# Side-chain replacements in a minibinder against Gin

The target is Gin, the inhibitor of sigma-G, from Eubacteriales.

Target sequence: MSNNKDWRLQKNVEYLKSVDLNPTDGEEIVNNAPHLKQCIFCLDKVMNSPYQRWFVTIDCACCICENCYSDFNEIFEWKTLDGWDIEWKN

Starting binder sequence: SEVRRVKRELLRVRNRIVSRYREYGVVLEEDVAELKRLLDEYQGLGGNDSIARAMERLYKKAEANVNQ

The predicted pose of the binder on its target:
Amino acid sequence: MSNNKDWRLQKNVEYLKSVDLNPTDGEEIVNNAPHLKQCIFCLDKVMNSPYQRWFVTIDCACCICENCYSDFNEIFEWKTLDGWDIEWKN
Amino acid sequence: SEVRRVKRELLRVRNRIVSRYREYGVVLEEDVAELKRLLDEYQGLGGNDSIARAMERLYKKAEANVNQ
């Protein structure tokens, strides 16, 4: 319900439901995936936050900033490739 | 291609490790060994991308959580 009013979701993003994400940082994106320039949700530019955590789809088709990951992870049911989202005992 | 096949197998083993850990809190030594073998094969075929780095991070976490 509240999701319908969030402007970041007023676009075709349903294909991102339940996809795997690779956690990385903005510097790695700039260097190794420079075609990914903005968060798919909020459009914040990768270069604005080069040292923050970012999330990239496995096919490298889009990236997601840390704030939007936090806001939407539960709704989209994302899983990280390296288990970053898991609370490991050790 | 061979690199694509190995990538698929890497992700399959990754899924098995993560699912077992989420459901049972268990990491099997044989799964960790398989992940390492596939990661080495992937990197030997030129797979030195962000997926390889993610699998290295998973390997370290999974290894630290192996039940004896």

Every structure and every effect on binding described here comes from calculation, not experiment.

## Step 1: L to F at position 58

Replacing L with F at position 58, in the binder's third helix, gives a poorer predicted binder. L58 rests against target D82 and W88, and the ring keeps those contacts while reaching G83. Binder I51 picks up target L81, but binder R57 loses its hydrogen bond to target N22, so the extra bulk may disturb its neighbor. The starting design remains the running best.

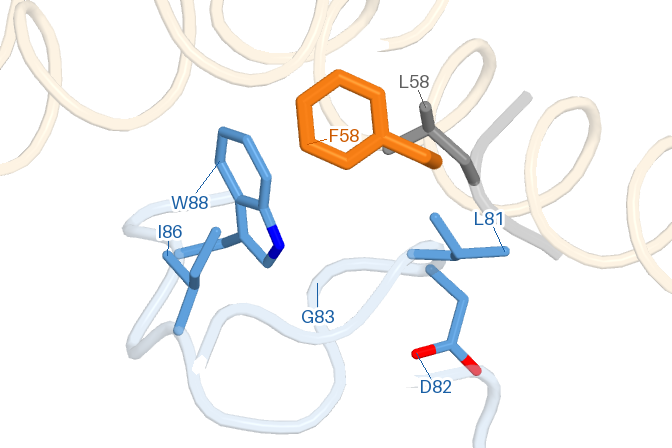
L to F at position 58, with the old side chain in gray, the new one in orange, and target L81, D82, G83, I86 and W88 in blue. Throughout, dashed lines are the polar contacts of just the one model drawn; the text counts only contacts that most of the models share.

## Step 2: N to R at position 65

N to R at position 65 brings a large predicted loss. Near the end of the third helix, N65 lies against target W88 and N90 and hydrogen bonds to both the backbone and side chain of N90. A compact amide seems suited to this spot, though the variant cannot be placed reliably enough to say what arginine does. N65 stays.

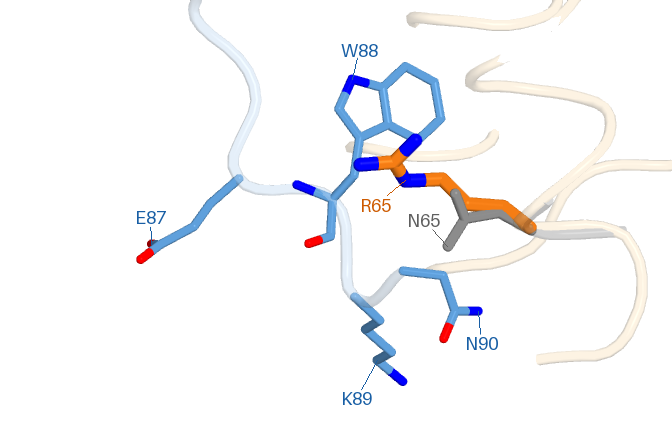
N to R at position 65, overlaid on the earlier pose beside target W88, K89 and N90.

## Step 3: R to H at position 57

With R to H at position 57, predicted affinity decreases sharply. From the third helix, R57 forms a salt bridge with target D82 and hydrogen bonds to N22 and the P23 backbone. Histidine, shorter and mostly uncharged, holds no lasting contact.

The binder also shifts. Its R14 leaves target D20, T80 and L81 for N22, while its R4 and K7 find target N31 and D25. R57 apparently helps fix the binder's position, and it is kept.

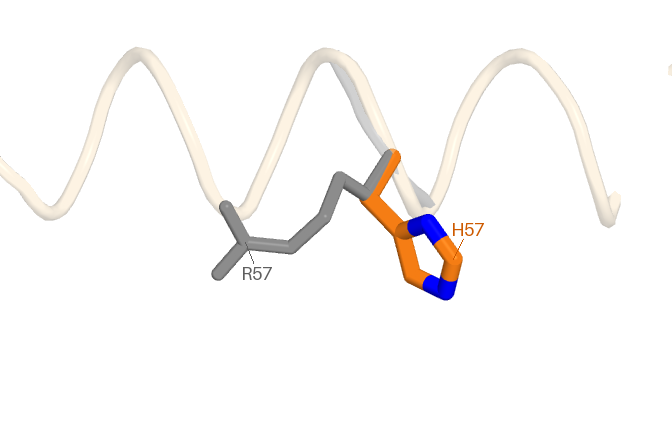
R to H at position 57, with the old binder overlaid on the new pose and no target residue near enough to draw.

## Step 4: M to V at position 55

The calculation disfavors M to V at position 55, also in the third helix. M55 leans on target L81, which the short, branched valine only grazes. Binder I51 gains contact with L81, but binder R57 loses its hydrogen bonds to target N22 and P23, and binder K61 its bond to the target N90 backbone. Covering L81 from here probably takes a larger side chain. The running best is unchanged.

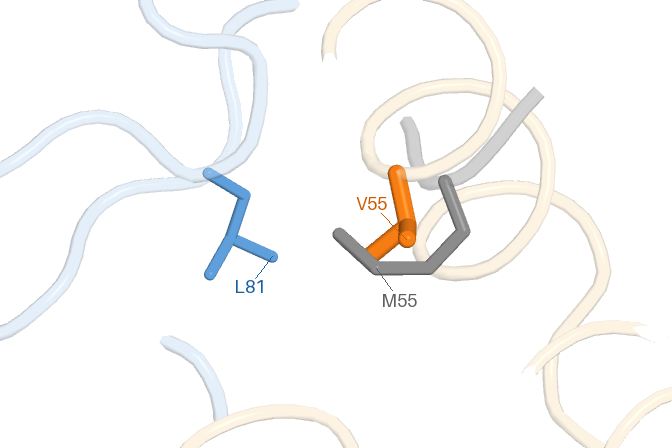
M to V at position 55, next to target L81.

## Step 5: R to E at position 14

For R to E at position 14, the predicted effect is strongly negative. This first-helix arginine pairs with target D20, hydrogen bonds to the T80 and L81 backbone, and lies against L81. The variant's placement is too uncertain to interpret, but glutamate would be expected to repel D20 and cannot donate those hydrogen bonds. R14 is retained.

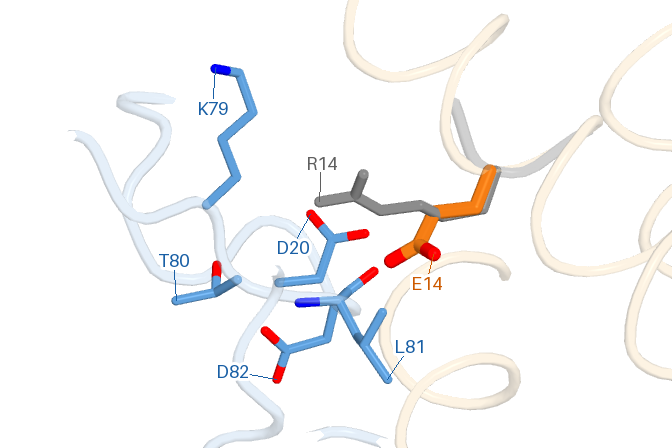
R to E at position 14, overlaid on the earlier pose near target D20, T80 and L81.

## Step 6: S to M at position 50

S to M at position 50 brings a large predicted gain. Early in the third helix, S50 hydrogen bonds to target N22 through both backbone and side chain. Methionine keeps the backbone bond and extends across target E28, N32 and V56.

Burying that surface likely outweighs losing both the serine hydroxyl's bond and the bond from binder K61 to the target N90 backbone. This design becomes the running best.

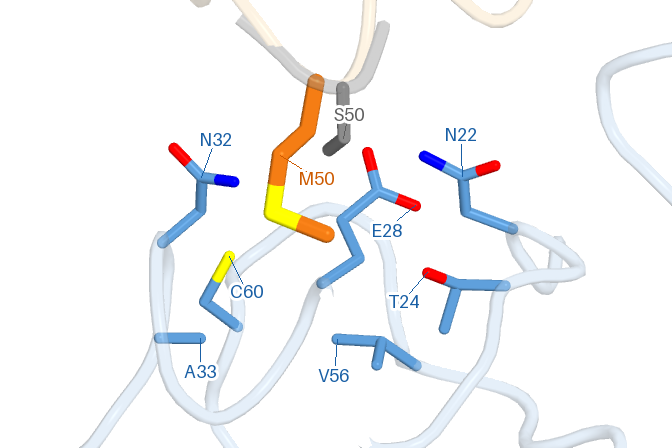
S to M at position 50, among target N22, E28, N32 and V56.

## Step 7: R to D at position 8

R to D at position 8 leaves predicted affinity about the same. Neither side chain makes a stable target contact from this part of the first helix, which probably explains why reversing the charge matters so little. R8 stays.

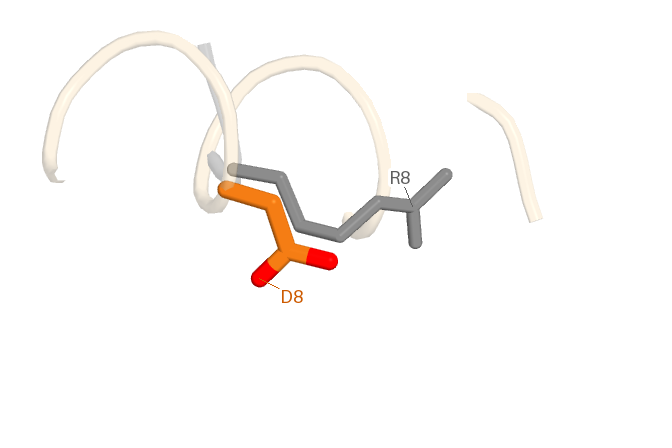
R to D at position 8, with no target residue within drawing range.

## Step 8: K to L at position 7

The calculation favors K to L at position 7, in the first helix. Both side chains merely brush target I58. Leucine may be a more suitable neighbor for that nonpolar residue, but the contacts do not explain the gain. L7 joins M50 in the running best.

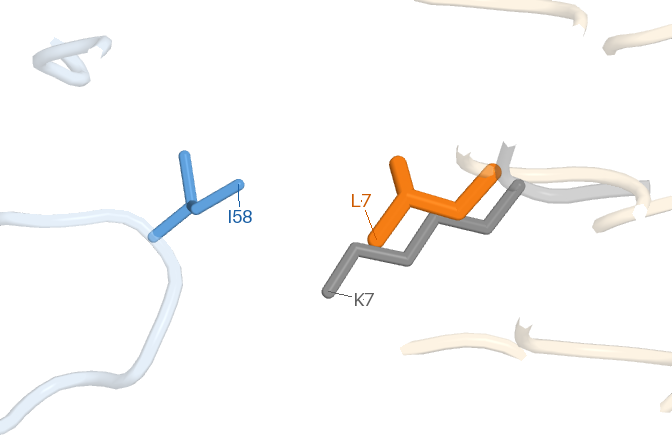
K to L at position 7, beside target I58.

## Step 9: V to T at position 18, Y to V at position 21, M to F at position 55

Together, V to T at position 18, Y to V at position 21 and M to F at position 55 make a better predicted binder. In the first helix, T18 keeps the contact with target I86. V21 still meets I86 and W88 but lacks the tyrosine's hydrogen bond to the K89 backbone. In the third helix, F55 covers target L81 as methionine does.

Binder I17 and A62 now reach target W88, and binder N65 trades its bond to the target N90 side chain for one to the K89 backbone. Closer packing around W88 may account for the gain, but no single replacement can be credited. All three enter the running best.

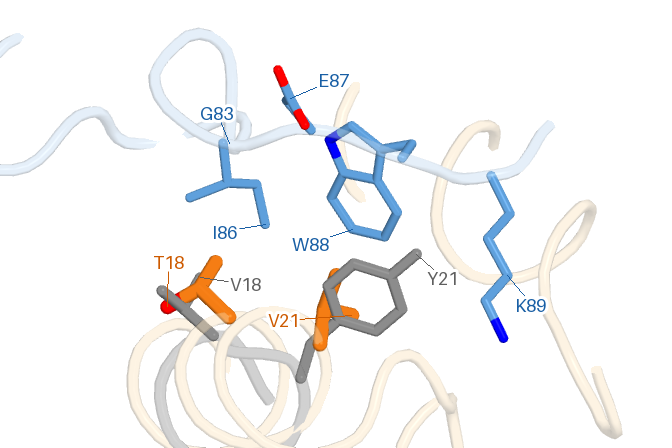
Y to V at position 21 and V to T at position 18, near target I86, W88 and K89.

## Step 10: L to W at position 58

Predicted affinity decreases steeply with L to W at position 58. Tryptophan keeps leucine's contact with target W88 but loses D82. Binder I17 and V21 come away from W88, and binder R14 loses its bond to the target T80 backbone. New contacts from binder L7 to target I58, and binder N48 to target N32 and C60, do not compensate. As with phenylalanine, the ring seems too bulky for the site, so L58 remains.

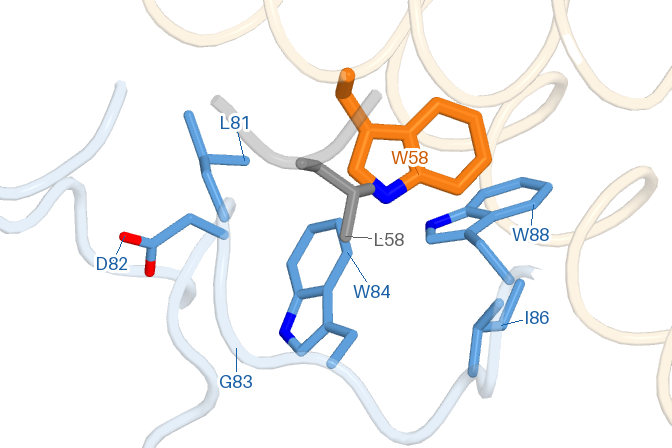
L to W at position 58, among target D82, G83, W84 and W88.

## Step 11: A to G at position 64

A to G at position 64 has essentially no predicted effect. This residue, late in the third helix, hydrogen bonds to target N90 through its backbone, and glycine does the same. The methyl group appears dispensable, but the running best keeps A64.

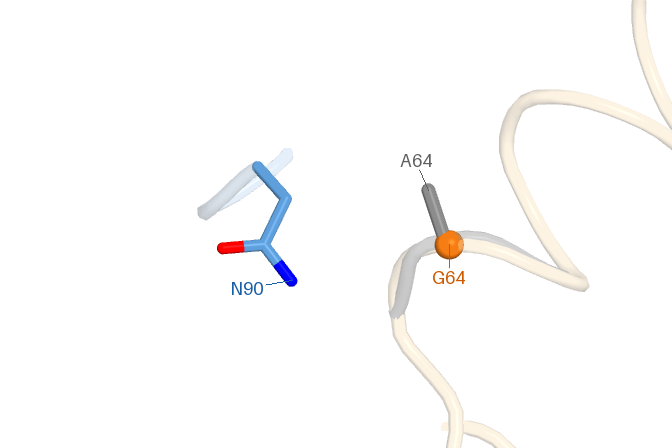
A to G at position 64, next to target N90.

## Step 12: L to P at position 58

L to P at position 58 yields a much poorer predicted binder. The residue exchanges target D82 and W88 for W84, which binder R14 and I17 also now touch. Binder L7 settles against target I58, but binder R14, I17 and M50 lose their links to target T80, W88 and N22, respectively. Proline has no backbone NH and probably distorts the third helix. Leucine is kept.

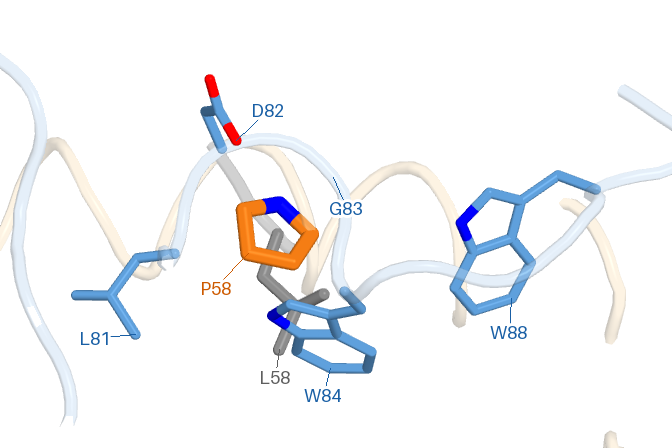
L to P at position 58, near target D82, W84 and W88.

## Step 13: N to T at position 15

The calculation is largely indifferent to N to T at position 15. In the first helix, N15 only skims target K79, and threonine has no persistent partner. Binder R14 gains contact with target L81 while binder I17 loses target W88. The position looks peripheral, and N15 stays.

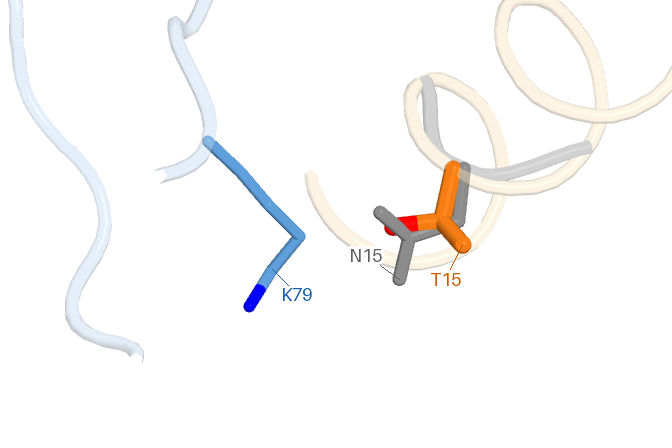
N to T at position 15, beside target K79.

## Step 14: A to V at position 54

A to V at position 54 is strongly disfavored by the calculation. A54 sits in the third helix directly against target L81. With valine, no dependable arrangement of the complex emerges, so the cause is uncertain. A branched side chain may simply not fit where alanine's methyl group does. A54 is retained.

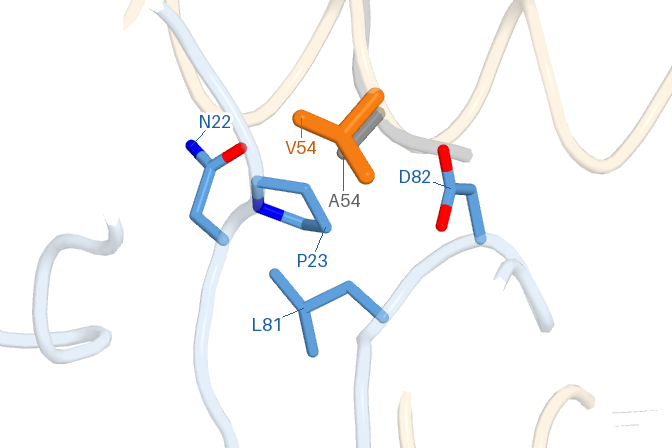
A to V at position 54, near target N22, P23, L81 and D82.

## Step 15: V to M at position 21

With V to M at position 21, predicted affinity hardly moves. Methionine keeps valine's contacts with target I86 and W88 and adds K89, while binder A62 loses touch with W88. These changes may offset each other at a site that accepts varied hydrophobic side chains. The running best keeps V21.

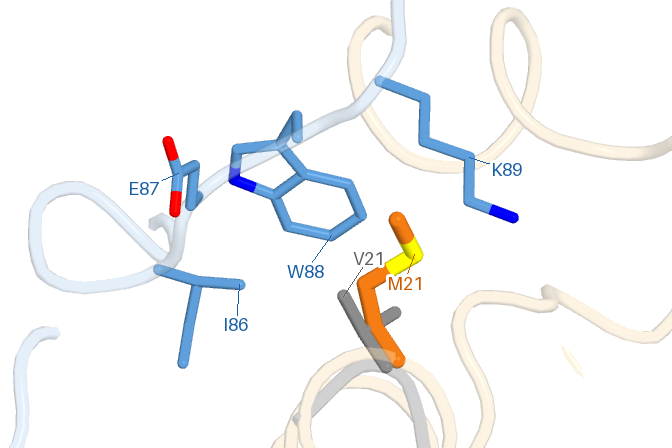
V to M at position 21, alongside target I86, W88 and K89.

## Step 16: K to R at position 61

The predicted effect of K to R at position 61 is neutral. In the running best, this third-helix lysine lies along target W88 and hydrogen bonds to the D82 backbone. Arginine does both and adds a salt bridge to D82, which may be worth little because binder R57 already pairs with that charge. K61 stays.

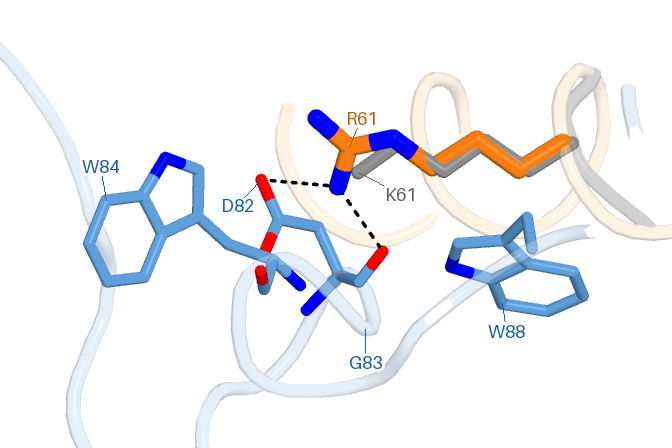
K to R at position 61, near target D82 and W88.

## The final design

The best design overall comes from step 9, carrying L7, T18, V21, M50 and F55. It is a far better predicted binder than the start, and its interface is modelled with confidence.

Final binder sequence: SEVRRVLRELLRVRNRITSRVREYGVVLEEDVAELKRLLDEYQGLGGNDMIARAFERLYKKAEANVNQ

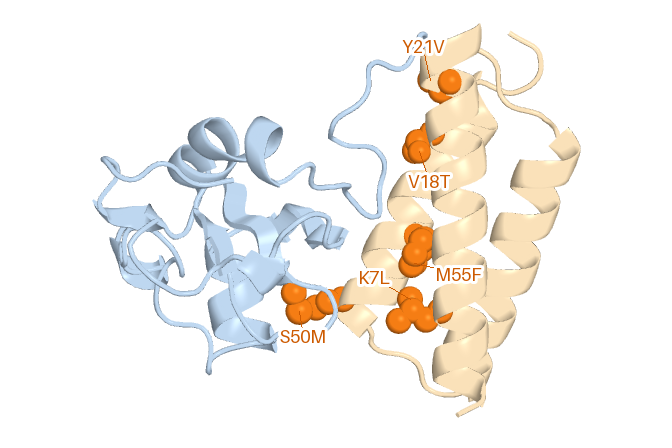
The whole final complex, with the target in pale blue, the binder in pale orange, and side chains that differ from the start as orange spheres.

## What this target wants from a binder

The predictions favor arginines on the first and third helices facing the target's acidic residues. Binder R14 pairs with target D20 and binder R57 with target D82, and both also hydrogen bond to the target backbone. Binder R22 and R53 pair with target D85 and E28, though neither is tested by replacement.

Nonpolar contacts need the appropriate size. The calculation favors a long side chain such as methionine at binder position 50, reaching target E28 and N32. Against target L81, it prefers a small alanine at 54 and accepts methionine or phenylalanine at 55. Around target W88, it favors leucine at 58, valine or methionine at 21, lysine or arginine at 61, and asparagine at 65, which also bonds to the target's final residues. Leucine is preferred to lysine at 7 for unclear reasons, while binder positions 8, 15 and 64 tolerate the replacements tried.

On the binder, the predictions argue against glutamate at 14, histidine at 57, valine at 54 or 55, aromatic rings or proline at 58, and arginine at 65.